# Side-chain replacements in a nanobody against a Streptomyces DUF6193 protein

The target was a DUF6193 family natural product biosynthesis protein from an unclassified Streptomyces, or possibly one domain of it.

Target sequence: MESIEEEAGSADESVAAKWADVLSCDPDLIDRAVPRTAYSHLSLRQFYPMVGHGVLFLRRSTRWPYARDVATAYPLFKGGYRVFRDSDRTELGEVDTVEEAYALIAAHLPDDCGRPSR

Starting nanobody: QVQLQESGGGLVQPGGSLRLSCAASGLTSSGYAMGWFRQAPGKEREFVAMIMIEFDIPDYADSVKGRFTISRDNGKNTVYLQMDSLKPEDTAVYYCAAVPSSGLVRPKALGGPSWGQGTQVTVSS

The site comprised target strand residues, including Phe57, Tyr74 to Leu76, Arg82 and Phe84, and loop residues, including Asp28, Leu29, His53, Phe77 and Lys78. All structures and binding effects described here came from prediction, with no laboratory testing.

Numbering is sequential along each chain and follows no antibody scheme. Every replacement was made in the binder, and each trial was compared with the baseline, the best design up to that point.

## Trial 1: Arg54 and Thr57

Arginine was put in place of Glu54 and threonine in place of Ile57, CDR2 residues that had packed against target His53 and Tyr74, respectively. The variant was predicted to bind far less strongly. It had no reliable pose, but a smaller, polar threonine may have covered the tyrosine poorly.

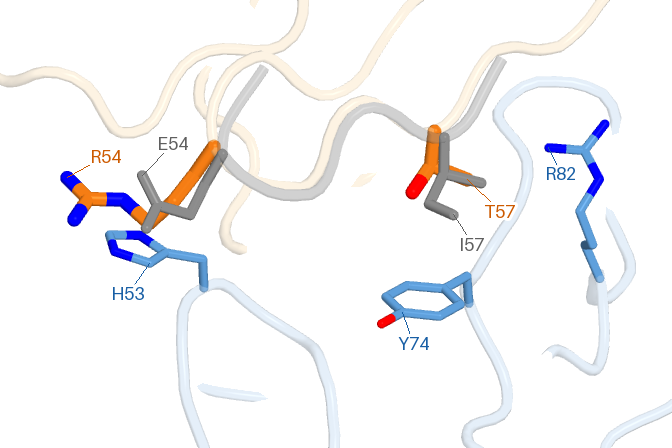
Threonine in place of Ile57 and arginine in place of Glu54 near target His53, Tyr74 and Arg82, with old side chains gray, new ones orange and target residues blue. The close-ups each come from a single predicted structure, whose polar contacts are dashed; a bond that most other predictions lack is treated as absent in the text.

## Trial 2: Met55 and Tyr59

This trial placed methionine at Phe55 and tyrosine at Asp59, both in CDR2. Phe55 had contacted target His53, Val55, Phe57 and Tyr74, while Asp59 had salt-bridged target Lys78 and hydrogen-bonded the backbone of Phe77 and Lys78. Predicted binding was much worse, and the pose uncertain. Losing either the aromatic packing or the charge pair could have been responsible.

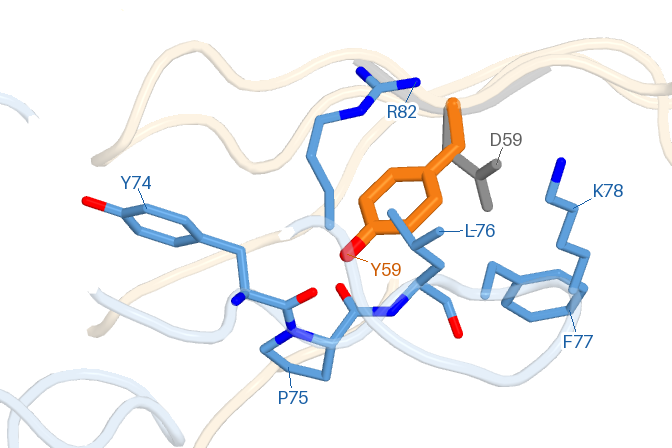
Tyrosine in place of Asp59, overlaid on the baseline pose near target Leu76, Phe77 and Lys78.

## Trial 3: Arg55 and Leu57

Arginine took the place of Phe55 and leucine that of Ile57, both of which had touched target Tyr74. The binder was predicted to hold on far more loosely than the baseline. No dependable pose emerged, although a charge plausibly suited this aromatic patch badly.

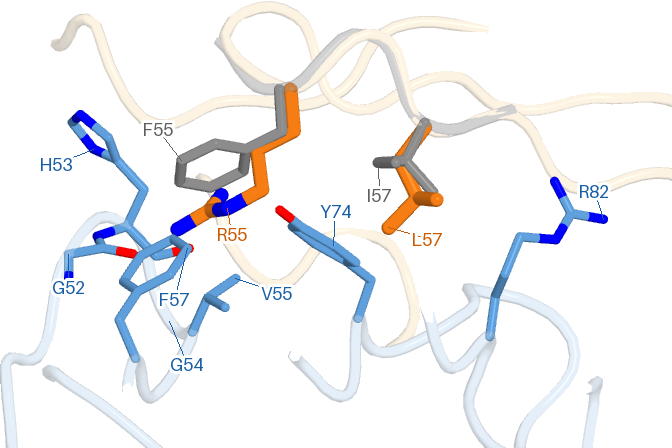
Arginine in place of Phe55 and leucine in place of Ile57, overlaid on the baseline pose near target His53, Phe57 and Tyr74.

## Trial 4: Leu31 and Ile58

Leucine replaced Gly31 in CDR1, which had grazed target His53, and isoleucine replaced Pro58 in CDR2, whose backbone had hydrogen-bonded target Arg82. The variant was expected to bind less strongly. Its placement was too uncertain to show why.

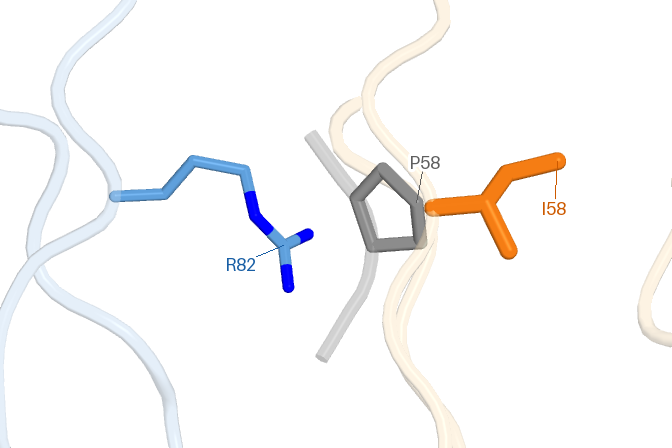
Isoleucine in place of Pro58 beside target Arg82.

## Trial 5: Ile52 and His106

Isoleucine stood in place of Met52 in CDR2, which had rested on target Tyr74 and Pro75, and histidine in place of Arg106 in CDR3, which had brushed target Asp31. Modelled binding was much worse, with no trustworthy pose. A branched side chain may have fitted less readily than flexible methionine.

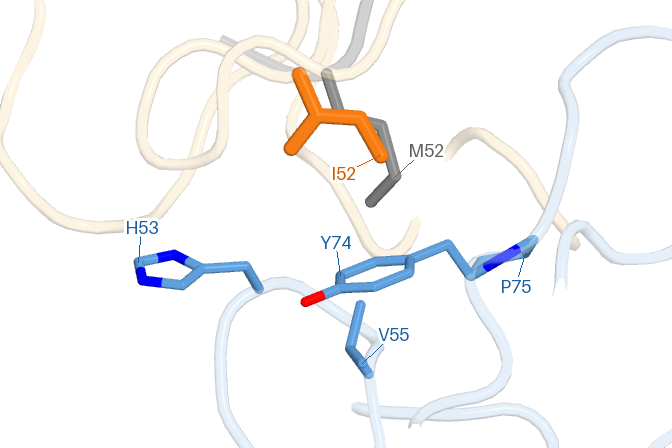
Isoleucine in place of Met52 near target Tyr74 and Pro75.

## Trial 6: Met57 and Phe102

Methionine replaced Ile57, beside target Tyr74, and phenylalanine replaced Ser102 in CDR3, which had hydrogen-bonded the backbone of target Asp28 and touched Leu29. The expected grip was looser than the baseline's. The pose was unresolved, but phenylalanine lacked the serine's hydroxyl and may have crowded the target loop.

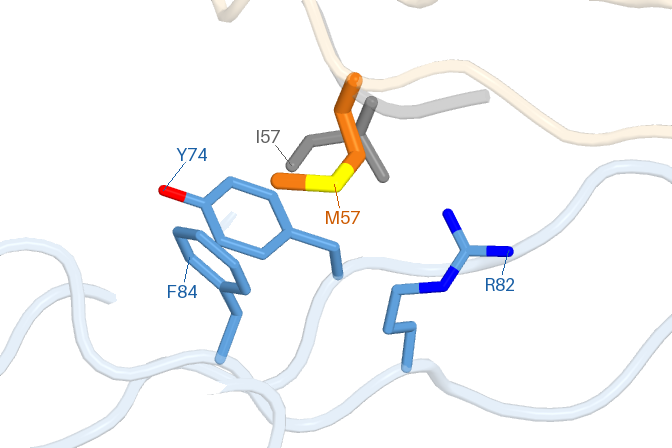
Methionine in place of Ile57 near target Tyr74, Arg82 and Phe84.

## Trial 7: Leu57 and Gln102

The same positions, facing target Tyr74 and Asp28, received leucine in place of Ile57 and glutamine in place of Ser102. This variant was predicted to bind far less strongly and could not be placed reliably. Both replacements kept the general chemistry, so shape may have mattered.

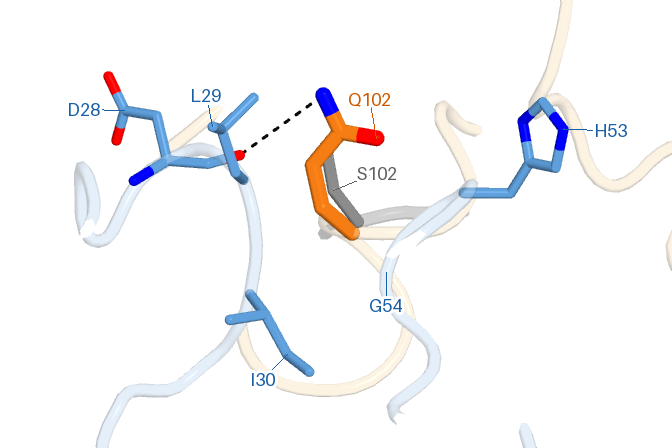
Glutamine in place of Ser102 near target Asp28, Leu29 and His53.

## Trial 8: Asn31 and Thr58

Asparagine was put in place of Gly31, at the edge of target His53, and threonine in place of Pro58, next to target Arg82. Predicted binding was much worse. Without a credible pose, the cause remained unclear.

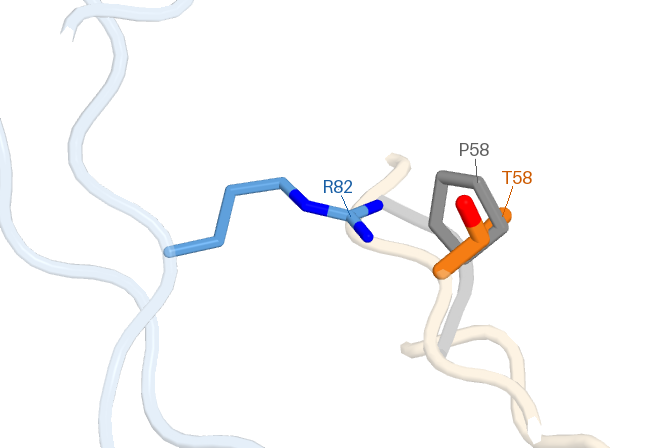
Threonine in place of Pro58, overlaid on the baseline pose beside target Arg82.

## Trial 9: Tyr31 and Ile106

Tyrosine replaced Gly31 and isoleucine replaced Arg106, which had lightly touched target His53 and Asp31, respectively. The modelled hold was far looser, with no settled pose. As in trial 5, a positive charge near an acidic target loop had been removed, which may have contributed.

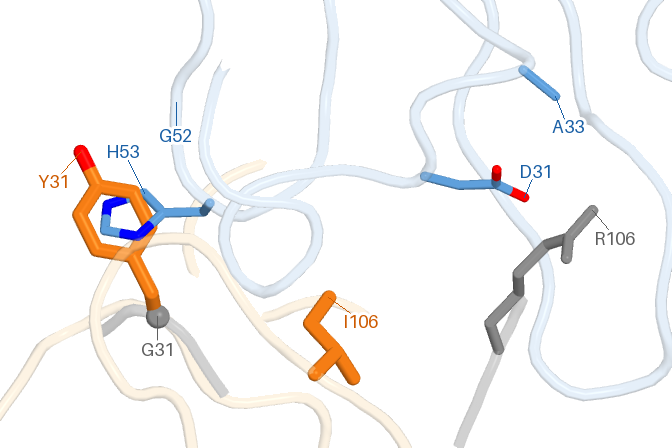
Isoleucine in place of Arg106 and tyrosine in place of Gly31, overlaid on the baseline pose near target Asp31 and His53.

## Trial 10: Glu31 and Ala107

Glutamate took the place of Gly31, near target His53, and alanine that of Pro107 in CDR3, which had no consistent contact. The variant was predicted to bind more strongly and became the baseline. Glu31 packed against target His53 and Ala107 grazed Phe77, although binder Phe55 lost contact with target Val55. A carboxylate beside histidine, a more pliable CDR3 or both could have helped.

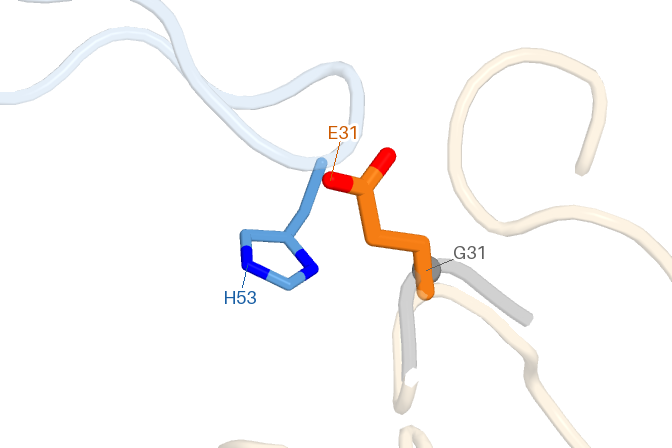
Glutamate in place of Gly31 beside target His53.

## Trial 11: Phe52 and Asp57

Phenylalanine replaced Met52, then resting on target Tyr74, and aspartate replaced Ile57, which by now touched target Tyr74, Arg82 and Phe84. Computed binding was much worse, and the pose doubtful. A charge between aromatic rings was plausibly costly, as was a rigid ring at position 52.

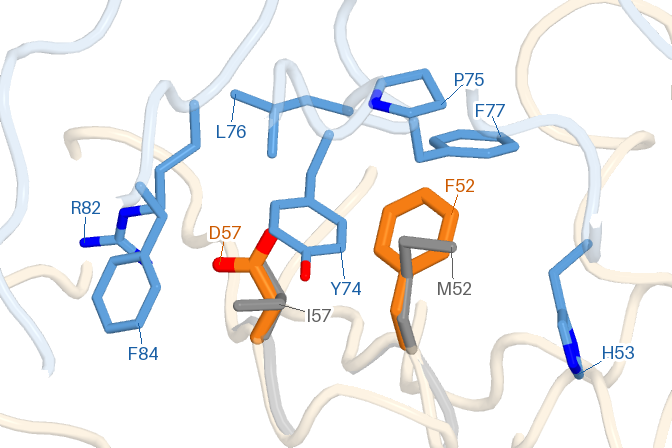
Phenylalanine in place of Met52 and aspartate in place of Ile57, overlaid on the baseline pose near target Tyr74, Arg82 and Phe84.

## Trial 12: Gln58 and Trp104

Glutamine stood in place of Pro58, the backbone partner of target Arg82, and tryptophan in place of Leu104 in CDR3, which had covered target Pro75, Leu76 and Phe77. The binder was predicted to hold on about as tightly, and the baseline was retained. Both positions kept their contacts, suggesting that the larger ring was accommodated but added little.

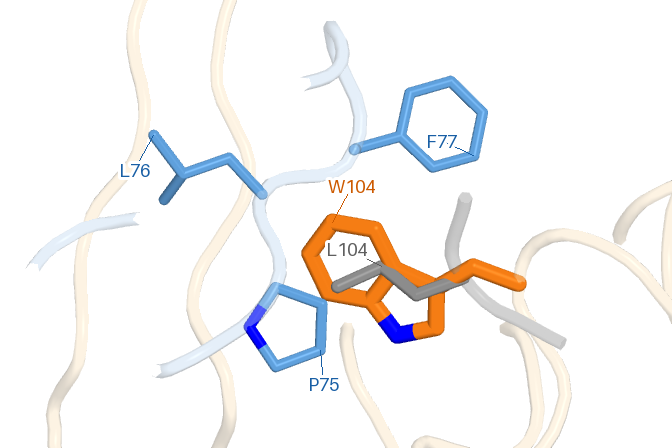
Tryptophan in place of Leu104 against target Pro75, Leu76 and Phe77.

## Trial 13: Thr58 and Arg108

Threonine replaced Pro58, beside target Arg82, and arginine replaced Lys108 in CDR3, which had made no lasting contact. The variant was expected to bind more strongly and was carried forward. Thr58 kept the backbone bond to target Arg82 and added a side-chain hydrogen bond, while Arg108 lay against target Phe77 and bonded to its backbone. Since Thr58 had also appeared in the unfavorable trial 8, its effect may have depended on the accompanying residues.

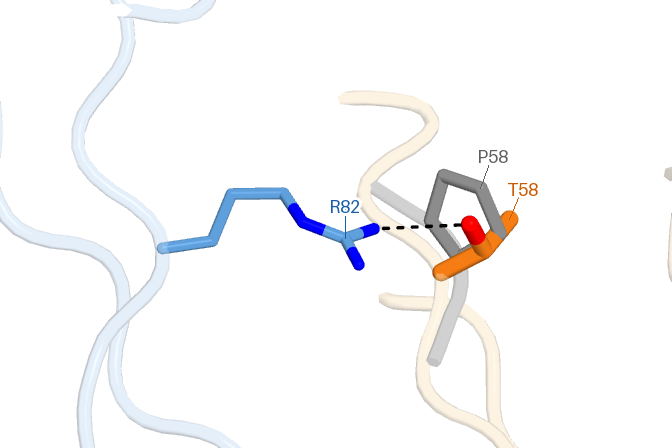
Threonine in place of Pro58 beside target Arg82.

## Trial 14: Ser54 and Met112

Serine was put in place of Glu54, which had packed on target His53, and methionine in place of Gly112 in CDR3, which had no regular contact. Predicted binding was better, making this the baseline. Ser54 only skimmed target His53 and Met112 only skimmed Phe77, but binder Arg108 gained a hydrogen bond to the backbone of target Leu76. The benefit may therefore have been indirect.

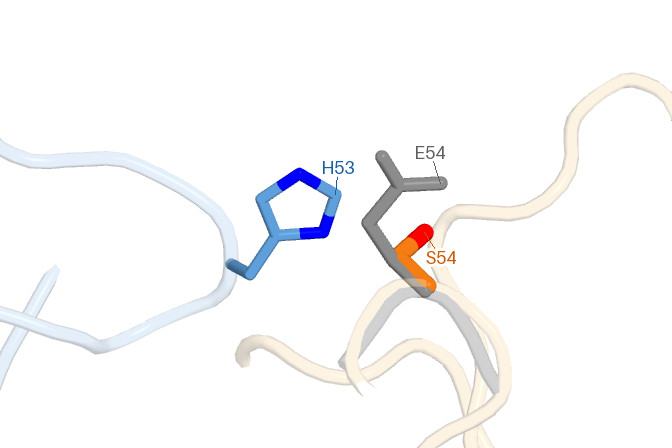
Serine in place of Glu54 beside target His53.

## Trial 15: Ile50 and His102

Isoleucine replaced Met50 in CDR2, which had packed on target Phe77, and histidine replaced Ser102, by then in light contact with target Asp28, Leu29, His53 and Gly54. The modelled hold was looser. Ile50 still touched target Phe77, and His102 pressed on Leu29 and His53. However, binder Arg108 traded its bond to target Leu76 for one to Lys78, and binder Ile57 left target Phe84, suggesting an unfavorable shift.

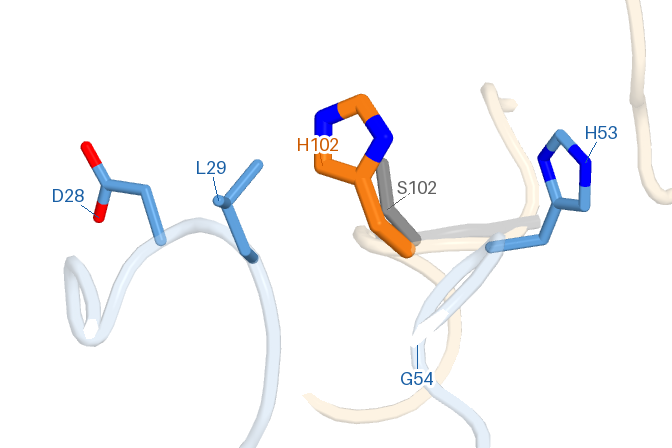
Histidine in place of Ser102 near target Asp28, Leu29, His53 and Gly54.

## Trial 16: Arg103 and Ala105

In CDR3, arginine took the place of Gly103, which had no stable contact, and alanine that of Val105, which had packed on target Pro75. The variant was predicted to bind less strongly. Arg103 salt-bridged target Asp28 and parts of CDR2 gained packing, but Ala105 scarcely reached Pro75. Binder Arg106 and Arg108 also lost bonds to the backbone of target Asp28 and Leu76, respectively, and these losses apparently outweighed the gains.

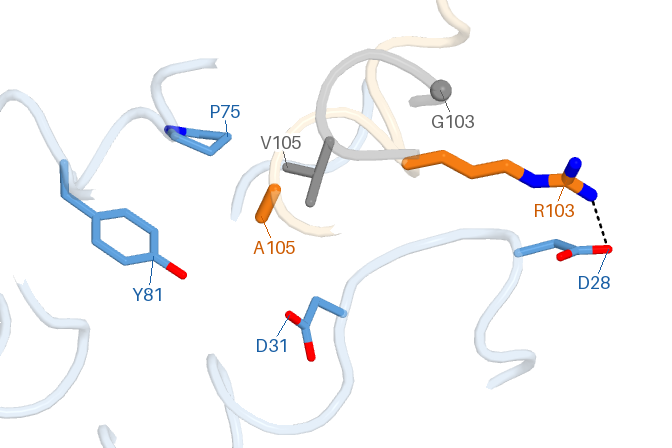
Alanine in place of Val105 and arginine in place of Gly103 near target Asp28 and Pro75.

## Trial 17: Ser31 and Ile99

Serine replaced Glu31, which had lain against target His53, and isoleucine replaced Val99 in CDR3, which had no persistent contact. Predicted binding was much worse. Ser31 hydrogen-bonded target His53 and Ile99 reached Phe77, yet the same two arginine bonds disappeared. Loss of the carboxylate or displacement of CDR3 might explain the decline.

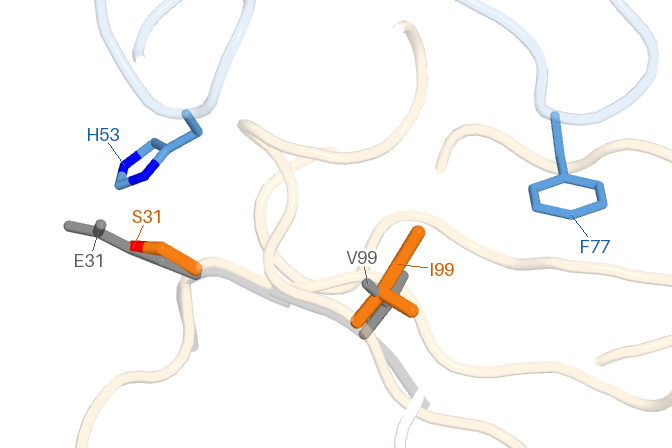
Serine in place of Glu31 and isoleucine in place of Val99 near target His53 and Phe77.

## The final design

The best design came from trial 14 and carried Glu31, Ser54, Thr58, Ala107, Arg108 and Met112. It was predicted to bind far better than the starting nanobody, with moderate confidence in the interface.

Final sequence: QVQLQESGGGLVQPGGSLRLSCAASGLTSSEYAMGWFRQAPGKEREFVAMIMISFDITDYADSVKGRFTISRDNGKNTVYLQMDSLKPEDTAVYYCAAVPSSGLVRARALGMPSWGQGTQVTVSS

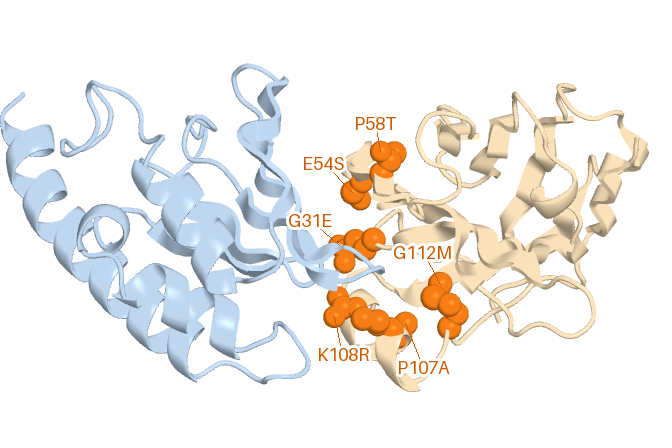
The final complex, with the target pale blue, the binder pale orange and side chains differing from the start as orange spheres.

## What the predictions favored

Because replacements came in pairs, individual preferences remained inferences. The predictions favored hydrophobic enclosure of target Phe77 by binder Phe37, Phe47, Met50 and Leu104, with Val105 on target Pro75. They also favored an aromatic residue at binder position 55 and isoleucine at 57, both against target Tyr74.

Around this core, the preferred polar arrangement paired binder Asp59 with target Lys78, Glu31 with target His53, and the backbone of Thr58 with target Arg82. Binder arginines at 106 and 108 bonded to the target backbone at Asp28 and at Leu76 and Phe77, respectively.

The predictions argued against charges at binder positions 55 and 57, larger residues at 102, replacement of Met52, and new contacts obtained at the expense of the arginines' hydrogen bonds.